Interviewer: An isoleucine sits among glutamates on a helix of our target, a greasy spot in acidic surroundings. The target is a bacterial protein containing a polymerase beta nucleotidyltransferase domain, and its sequence is: MKIKKYLINNDEKDKILESIKCILNSMPEIIFAYVHGSFLEPKGFGDIDIAVYLKDENFSDKIINYEIELEIKLEEKLKYPVDVRVLNFAPLSFQYQTIKSGILLVEKDGDRRVEFQTRTLDFYFDFAPFRKQYLKEVLRLGD

The starting design is a 64-residue minibinder: HLSKEERKEIVAISEKIIPVLAEAIKTVYPLLAKYGQNHPPLRRILKALKKEMRAVKRAKRRAQ

Predicted structure:
Amino acid sequence: MKIKKYLINNDEKDKILESIKCILNSMPEIIFAYVHGSFLEPKGFGDIDIAVYLKDENFSDKIINYEIELEIKLEEKLKYPVDVRVLNFAPLSFQYQTIKSGILLVEKDGDRRVEFQTRTLDFYFDFAPFRKQYLKEVLRLGD
Amino acid sequence: HLSKEERKEIVAISEKIIPVLAEAIKTVYPLLAKYGQNHPPLRRILKALKKEMRAVKRAKRRAQ
């Protein structure tokens, strides 16, 4: 399957990021958000990857619906495909990759953002397959 | 130019399809965690499912 790629200059990317920032800031349930993925690279991109952290963590059954509705909303305003992931219950590997390679775009609660990043880094290195397996073997008898 | 009956039927089928697509997407996320967030076949499947869910939601909105 062909994947459409967009190649736009940095000034156009900056305008897109400002539009995303304005839209996400207007949504009270979003407390911080990152842009990540190929949009941040000089090569072309197929979509704009956005990761959001939501205020209410009782959202788990509605996460997919929320992601899709936000993708629709953003694409209508930006004229580019958007991929949205909610960070609150995303796999640890996704949370880490977002922190590692993404850019913080919105931050309404800095204490919660720092807490998220600190916990994610701590958990990721504790749960890395090599470290996780090693700790299991060494510490298993020490329950 | 859709009739009122056609619009009601499109809304009804869309409401049945959307939860099925949401469940399919929920199934792919753990596999991406297991095999890598950038795993090419799984990412293609995820993007296709999301594209279909967006299309169905848009069709429902236009028919309402």
């Amino acid at each position: 399957m062909k994947i459409k790629k967009y190649l736009i200059n940095n000034d156009e990317k900056d305008k897109i990021l400002e539009s995303i920032k304005c839209i996400l800031n207007s949504m009270p349930e979003i407390i911080f958000a990152y842009v990540h993925g190929s949009f941040l690279e000089p090569k072309g991109f197929g979509d704009i990857d956005i990761a959001v952290y939501l205020k209410d963590e009782n959202f788990s059954d509605k996460i997919i619906n929320y992601e899709i509705e936000l993708e629709i909303k953003l694409e209508e305003k930006l004229k580019y495909p958007v991929d949205v992931r909610v960070l609150n219950f995303a796999p640890l590997s996704f949370q880490y990759q977002t922190i590692k390679s993404g850019i913080l775009l919105v931050e309404k609660d800095g204490d919660r953002r720092v807490e998220f990043q600190t916990r994610t880094l701590d958990f990721y290195f504790d749960f890395a397959p090599f470290r996780k397996q090693y700790l299991k073997e060494v510490l298993r008898l020490g329950d | 130019h859709l009739s009122k009956e056609e619009r009601k039927e499109i809304v009804a089928i869309s409401e049945k399809i959307i939860p099925v697509l949401a469940e399919a997407i929920k199934t792919v996320y753990p596999l991406l965690a297991k095999y890598g967030q950038n795993h090419p076949p799984l990412r293609r499947i995820l993007k296709a499912l999301k594209k279909e869910m967006r299309a169905v939601k848009r069709a429902k909105r236009r028919a309402q």

How do the two meet?

Designer: All structures and outcomes here come from a structure prediction model, with no experimental check. That isoleucine is the target's I68. The binder's second helix lies across it, offering lysines and arginines to the target's E69, E71, E75, E76, D47 and D83. The first helix covers target I64, and the connecting loop reaches target S93 and F94. Each mutant is compared with the parent sequence, meaning the best design so far.

Interviewer: What happens with the binder substitutions E15→D, Q37→E and K57→H together?

Designer: Predicted affinity holds level, so the parent sequence stays. Position 15, in the first helix, has no lasting contact, and E37 keeps the glutamine's contacts with target S93 and F94. In the second helix, H57 gives up the lysine's salt bridge to target E69 but still hydrogen-bonds to N65 and touches I68 and I72. Binder R58 also reaches I72. Small gains and losses could be cancelling.

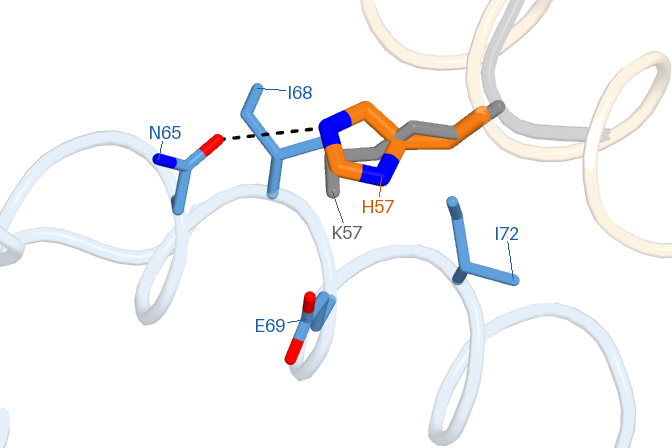
Binder K57→H beside target N65, I68, E69 and I72, with the old side chain gray, the new one orange and target residues blue. Here and below, any dashes link polar atoms that lie close in one sampled model; the text goes by what most predictions agree on, which may be fewer bonds.

Interviewer: And N38→W, in the loop?

Designer: The calculation has no real preference, and it is not kept. The asparagine only grazes target Q97, whereas the tryptophan rests against L135. Meanwhile binder K26 loses target I64 and binder Q37 loses F94, which may offset the new hydrophobic contact.

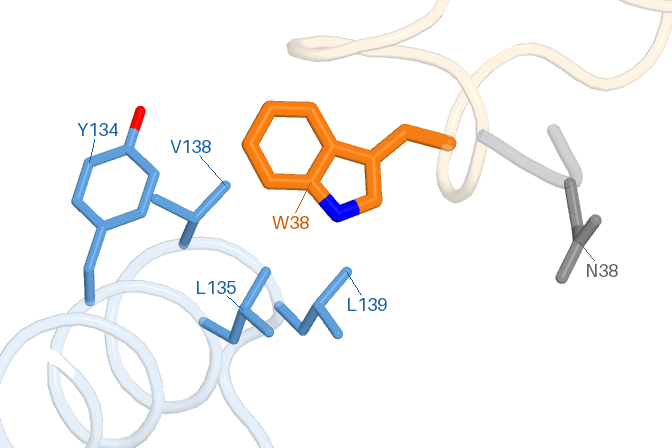
N38→W near target Y134, L135, V138 and L139, with the old binder laid onto the new pose.

Interviewer: How about K26→M and A33→R in the first helix, with Q37→N?

Designer: Predicted affinity falls sharply. M26 extends from target I64 to S60 and D61, and R33 keeps P91 while adding a hydrogen bond to the F89 backbone. The shorter N37 hydrogen-bonds to target R85 instead of S93. Binder K50 gains a salt bridge to E67, and A22 leaves I64. With so much gained, the contacts do not readily explain the drop.

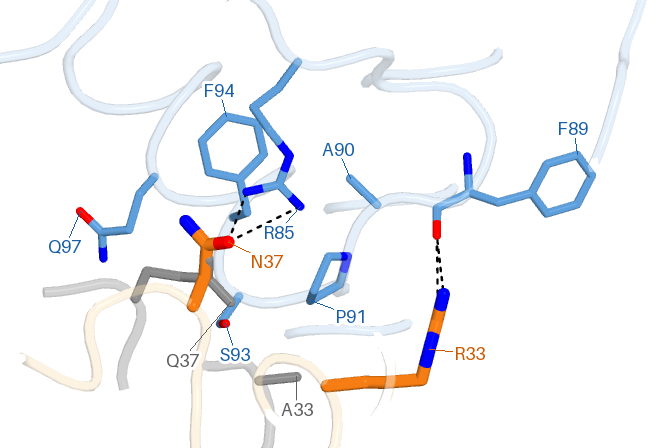
Q37→N and A33→R with target R85, F89, P91, S93 and F94.

Interviewer: What about Y29→V, R54→K and R61→Y?

Designer: That mutant is disfavored by the calculation. Y29, in the first helix, lies against target I64 and R85 and hydrogen-bonds to E67, and the short valine does none of this. In the second helix, K54 keeps the E71 salt bridge and adds E75, but Y61 trades salt bridges with E69 and E76 for a hydrogen bond and packing at E69. Binder A22 also loses I64, and K57 its bond to N65. I suspect positions 29 and 61, though neither is isolated.

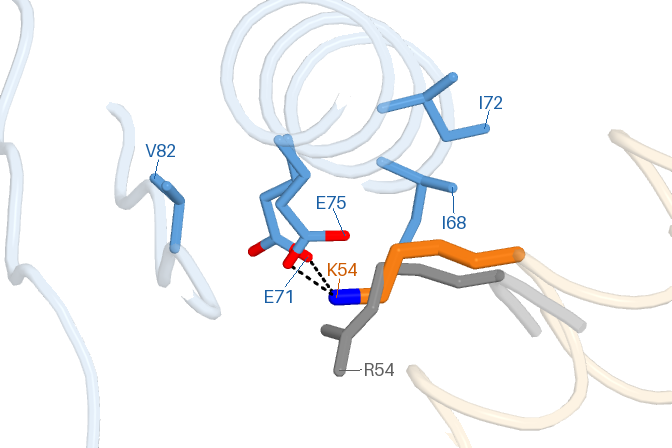
R54→K among target I68, E71, I72, E75 and V82.

Interviewer: Suppose we combine A33→L, R58→Q and R61→L.

Designer: Predicted affinity drops steeply, and the model cannot place the binder reliably. In the parent sequence, A33 touches target P91, R58 pairs with E75, and R61 pairs with E69 and E76. Neutral side chains cannot form those salt bridges, and leucine might crowd P91, but we cannot separate these effects.

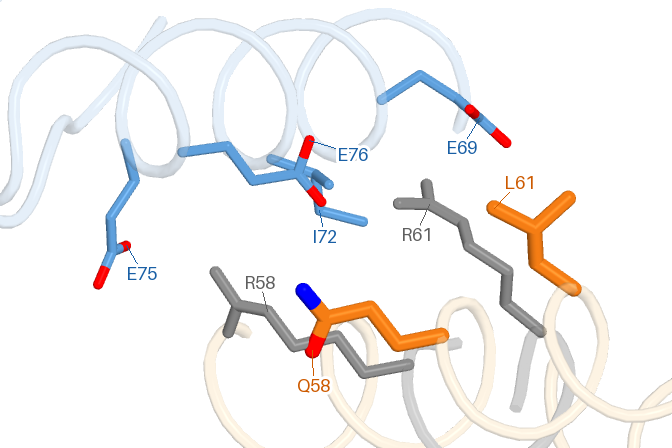
R58→Q and R61→L with target E69, I72, E75 and E76.

Interviewer: And I18→V, K50→A and R61→Y?

Designer: The calculation strongly disfavors them, and the binder settles in a different pose. Position 18 has no stable contact either way. K50, in the second helix, bridges target E71 and D83, hydrogen-bonds to the V84 backbone and lies along I68. Alanine keeps only I68, and Y61 loses the arginine's partners. Removing those positive charges plausibly unmoors the helix.

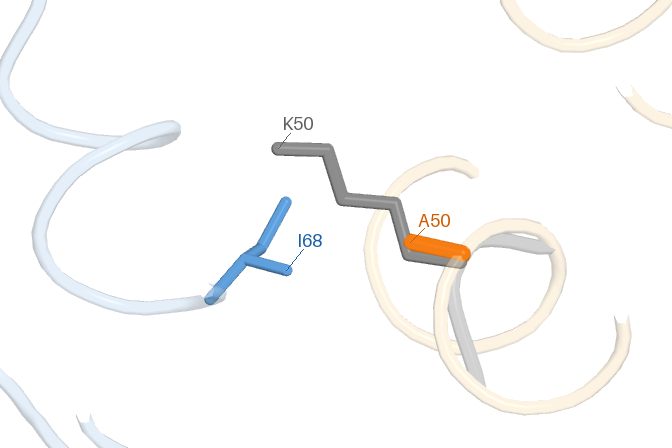
K50→A beside target I68, with the old binder laid onto the new pose.

Interviewer: What does Q37→E do alone?

Designer: Predicted affinity rises, and this becomes the parent sequence. The glutamate keeps the hydrogen bond to target S93 and the contact with F94, and now also nestles against S93 and Q97. Its neighbour, binder N38, gains a hydrogen bond to Q97. A carboxylate is a good acceptor for a serine hydroxyl, which may seat the loop better. The first mutant included this substitution, so its companions may have masked the benefit.

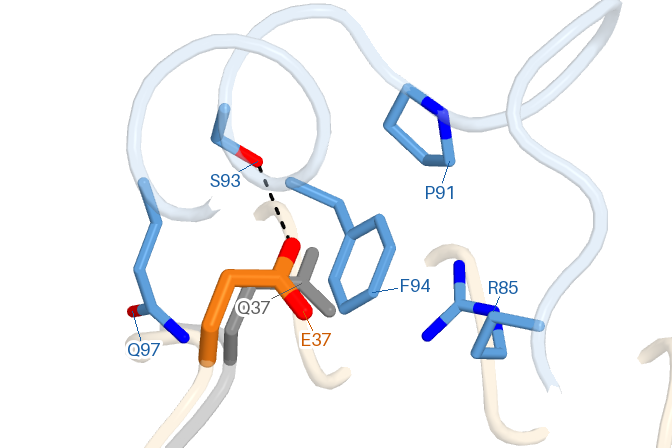
Q37→E with target R85, P91, S93, F94 and Q97.

Interviewer: On that background, what about E15→D, M53→S and K57→H?

Designer: The prediction hardly moves, so none is retained. D15 makes no lasting contact. In the second helix, M53 covers target I64, N65 and I68, while serine reaches only I68. H57 stays against I68 and I72, with a hydrogen bond to E69 replacing the salt bridge. Binder K50 gains E67, but the loop loses some packing at S93 and its bond to Q97. The methionine's bulk appears dispensable in this combination.

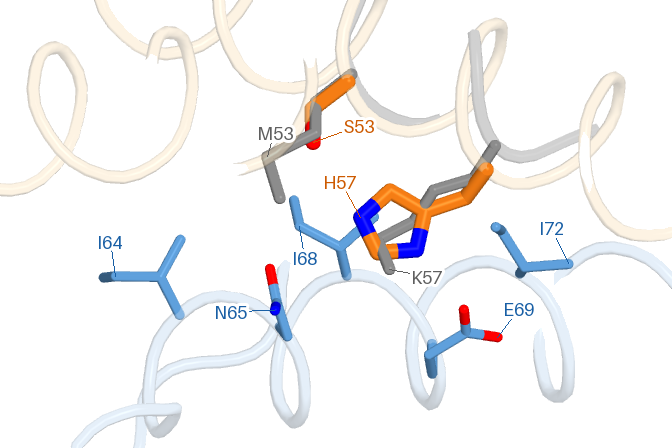
K57→H and M53→S with target I64, N65, I68, E69 and I72.

Interviewer: Next, Y29→F, M53→E and K57→E?

Designer: Predicted affinity falls a long way, with no dependable binding arrangement. Phenylalanine lacks the hydroxyl that Y29 offers target E67. The glutamates put negative charge where M53 touches I68 and where K57 pairs with E69. Repulsion from this acidic helix is a likely cause, though the hydroxyl's share is unknown.

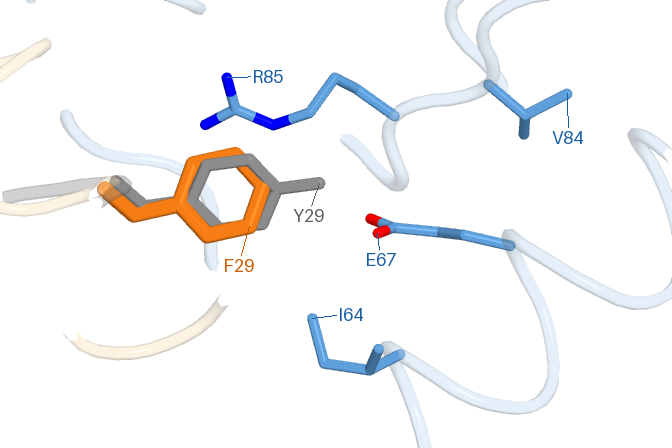
Y29→F near target I64, E67, V84 and R85, with the mutant laid onto the earlier pose.

Interviewer: How do K47→R, K50→A and R54→Q fare, all in the second helix?

Designer: They are heavily disfavored by the calculation, which leaves the binder's position uncertain. Arginine could in principle preserve K47's salt bridge to target D47. But alanine cannot replace K50 at E71 and D83, and glutamine lacks the charge R54 presents to E71 and E75. Target E71 thus loses its positive partners, which may be the main harm.

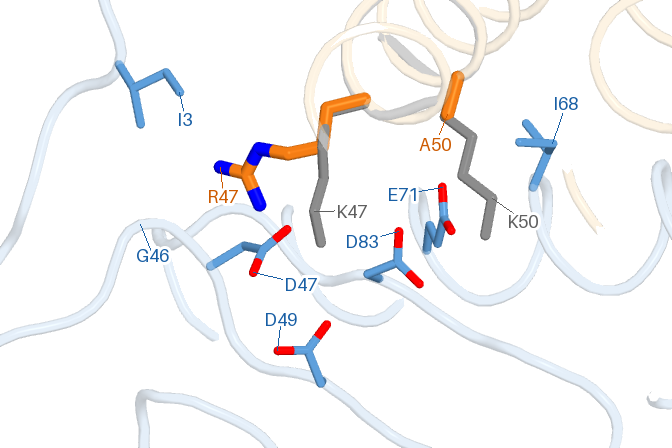
K50→A and K47→R near target D47, D49, I68, E71 and D83, with the mutant laid onto the earlier pose.

Interviewer: And P41→A, near the start of the second helix?

Designer: Predicted affinity is essentially unchanged, and the proline stays. Neither residue holds a contact with the target. Proline is usually comfortable in a helix's first turn, so there may be little for alanine to improve.

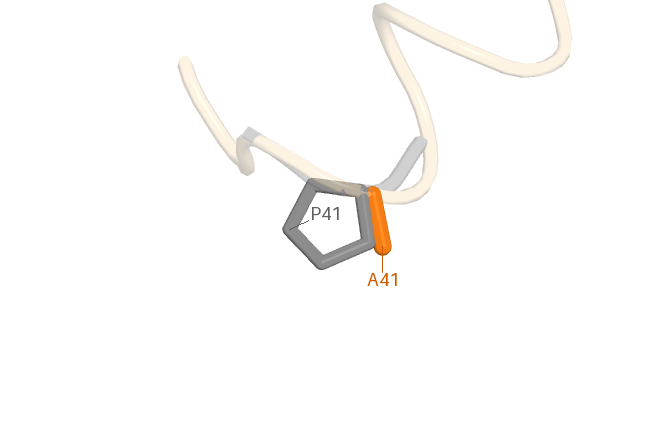
P41→A, with no target residue close enough to be drawn.

Interviewer: What about P30→D with M53→S and K57→H?

Designer: This combination is favored by the calculation and becomes the parent sequence. As before, S53 keeps only target I68, while H57 lies against N65, I68 and I72 and hydrogen-bonds to E69. Position 30, in the first helix, has no steady contact as proline or aspartate. The same pair was neutral alongside E15→D, which points toward P30→D, although it is not tested alone. The contacts don't explain the gain; removing a proline might relax the helix.

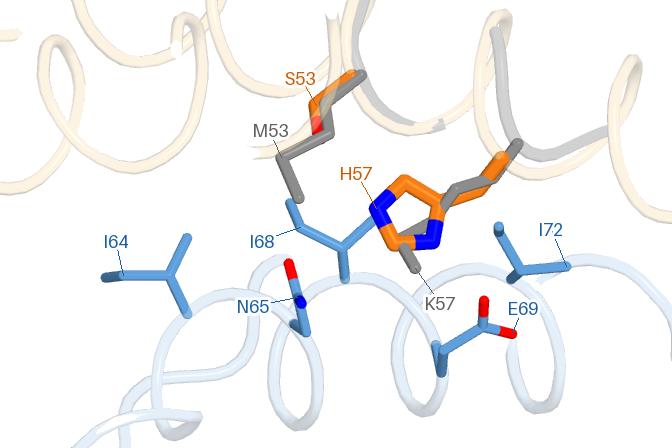
K57→H and M53→S beside target I64, N65, I68, E69 and I72.

Interviewer: Does E15→D matter by itself?

Designer: The calculation is indifferent, so E15 remains. The substitution shortens the side chain while keeping its charge, and neither version engages the target.

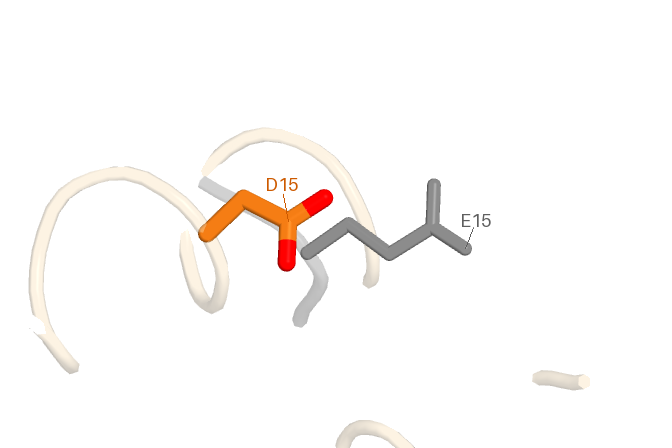
E15→D, with no target residue within drawing range.

Interviewer: And P41→A on the current parent sequence?

Designer: Again predicted affinity stays about where it is, and we keep the proline. Position 41 still makes no lasting contact, so this background gives the same answer.

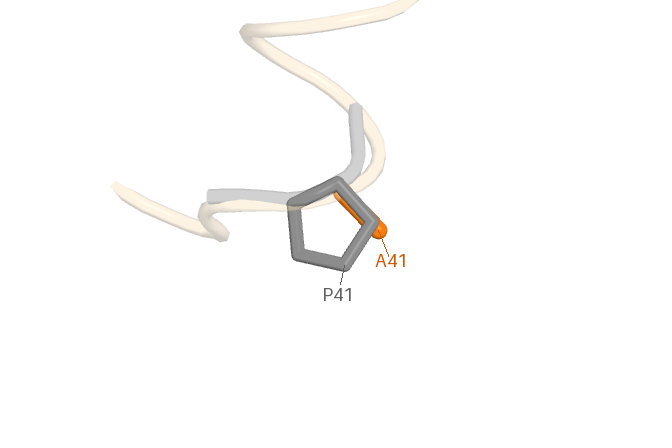
P41→A, with no target residue near enough to show.

Interviewer: What does A48→G do in the second helix?

Designer: It leaves predicted affinity much the same and is not adopted. Neither residue has a persistent target contact, though binder K26 slips off target I64. Glycine tends to loosen helices, but no clear cost shows here.

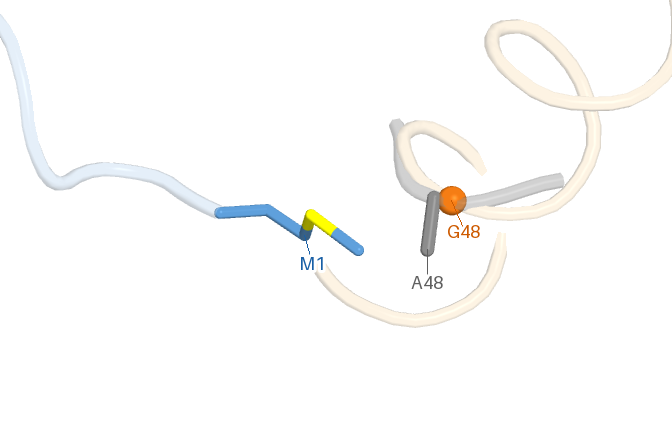
A48→G with target M1.

Interviewer: Now A22→P, E37→K and R58→E?

Designer: Predicted affinity plunges, and no trustworthy complex emerges. A22 touches target I64 from the first helix, which proline could kink. Lysine cannot accept a hydrogen bond from S93 as E37 can, and it brings positive charge near target R85. E58 puts an acid where arginine pairs with E75. Any of these could contribute.

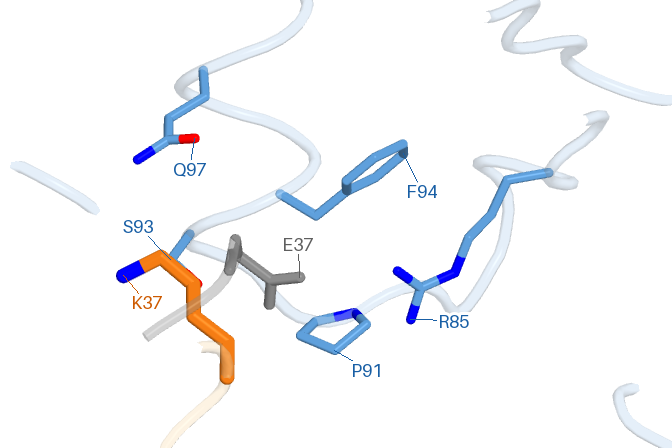
E37→K with target R85, P91, S93, F94 and Q97.

Interviewer: What of N38→E, K50→F and H57→E?

Designer: The calculation disfavors this mutant severely and cannot settle on a placement. N38 hydrogen-bonds to target Q97 in the parent sequence, and glutamate might still manage that. More suspect are the uncharged ring replacing K50 between E71 and D83, and the acid replacing H57 beside E69.

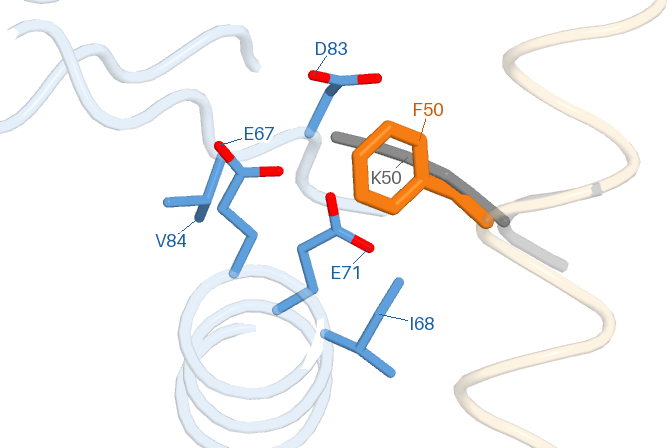
K50→F near target E67, I68, E71, D83 and V84, with the mutant laid onto the earlier pose.

Interviewer: And K50→S alone?

Designer: Predicted affinity falls dramatically. Serine only brushes target I68 and E71, losing the salt bridges to E71 and D83 and the hydrogen bond to the V84 backbone. Binder Y29 also loses its packing against E67. This isolates position 50: it seems to need a long side chain with a positive tip, consistent with the alanine and phenylalanine mutants.

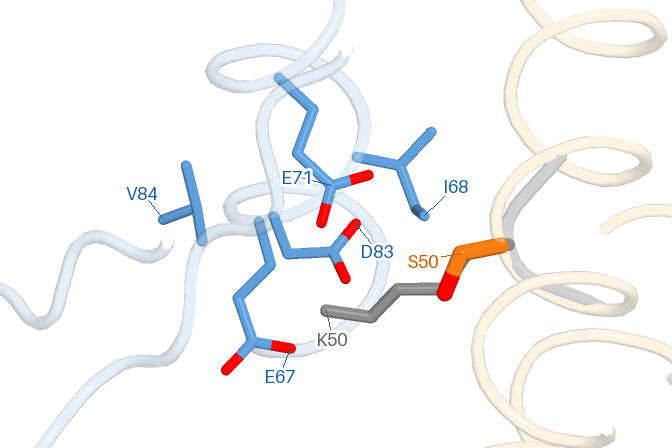
K50→S with target E67, I68, E71, D83 and V84.

Interviewer: What happens with R54→E?

Designer: It is disfavored by the calculation, though less severely than K50→S. Glutamate still lies against target I68 and I72, but now faces E71 and E75 with like charge where arginine made salt bridges. New pairings, binder E37 with target R85 and binder R58 with target E76, do not make up the difference. Since the packing survives, charge is the likely cause.

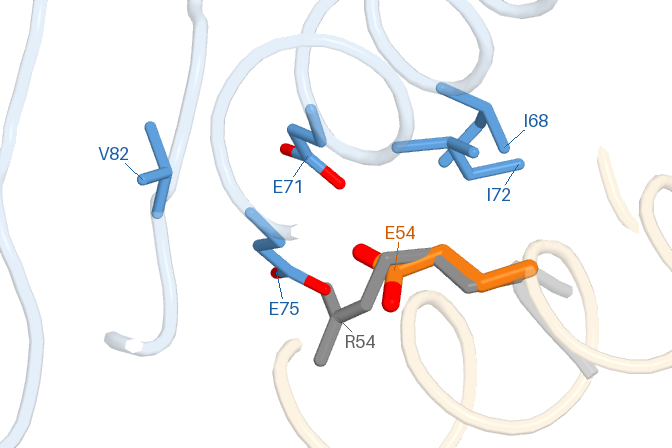
R54→E among target I68, E71, I72, E75 and V82.

Interviewer: Which design comes out best overall?

Designer: The one carrying P30→D, Q37→E, M53→S and K57→H. Its predicted affinity is far above the start's, and its interface is modelled with confidence. Its sequence is: HLSKEERKEIVAISEKIIPVLAEAIKTVYDLLAKYGENHPPLRRILKALKKESRAVHRAKRRAQ

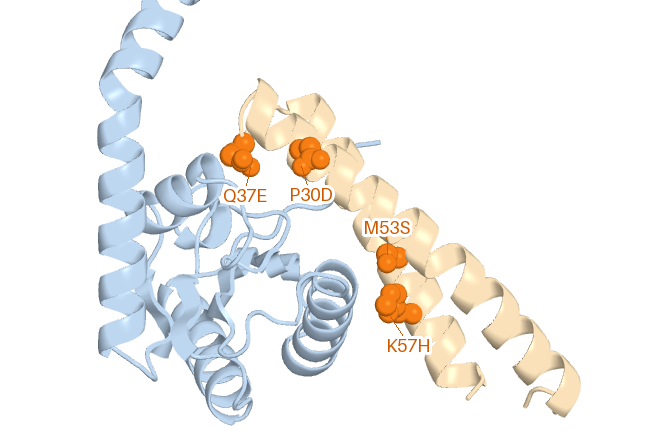
The final complex, with the target pale blue, the binder pale orange and side chains that differ from the start as orange spheres.

Interviewer: So what does this target want from a binder?

Designer: The predictions favor a helix of long, positive side chains laid across the target's I68 and I72, with their tips reaching the surrounding acids. Binder K50 has the clearest support, tying together target E71, D83 and the V84 backbone, followed by R54 at E71 and E75. Binder R43, K47, R58 and R61 extend the pattern to target D49, D47, E75, E69 and E76, though their individual worth is untested. Serine at 53 and histidine at 57 are accommodated.

Elsewhere, the favored design covers target I64 with binder A22, I25, K26 and Y29, whose hydroxyl reaches E67, and keeps a small A33 against P91. In the loop, the predictions prefer glutamate at 37 beside target S93 and F94, with N38 bonding to Q97. They argue against shortening K50 or removing its charge, against an acid at 54 and, less certainly, against acids at 53, 57 and 58 or stripping the charge from R61.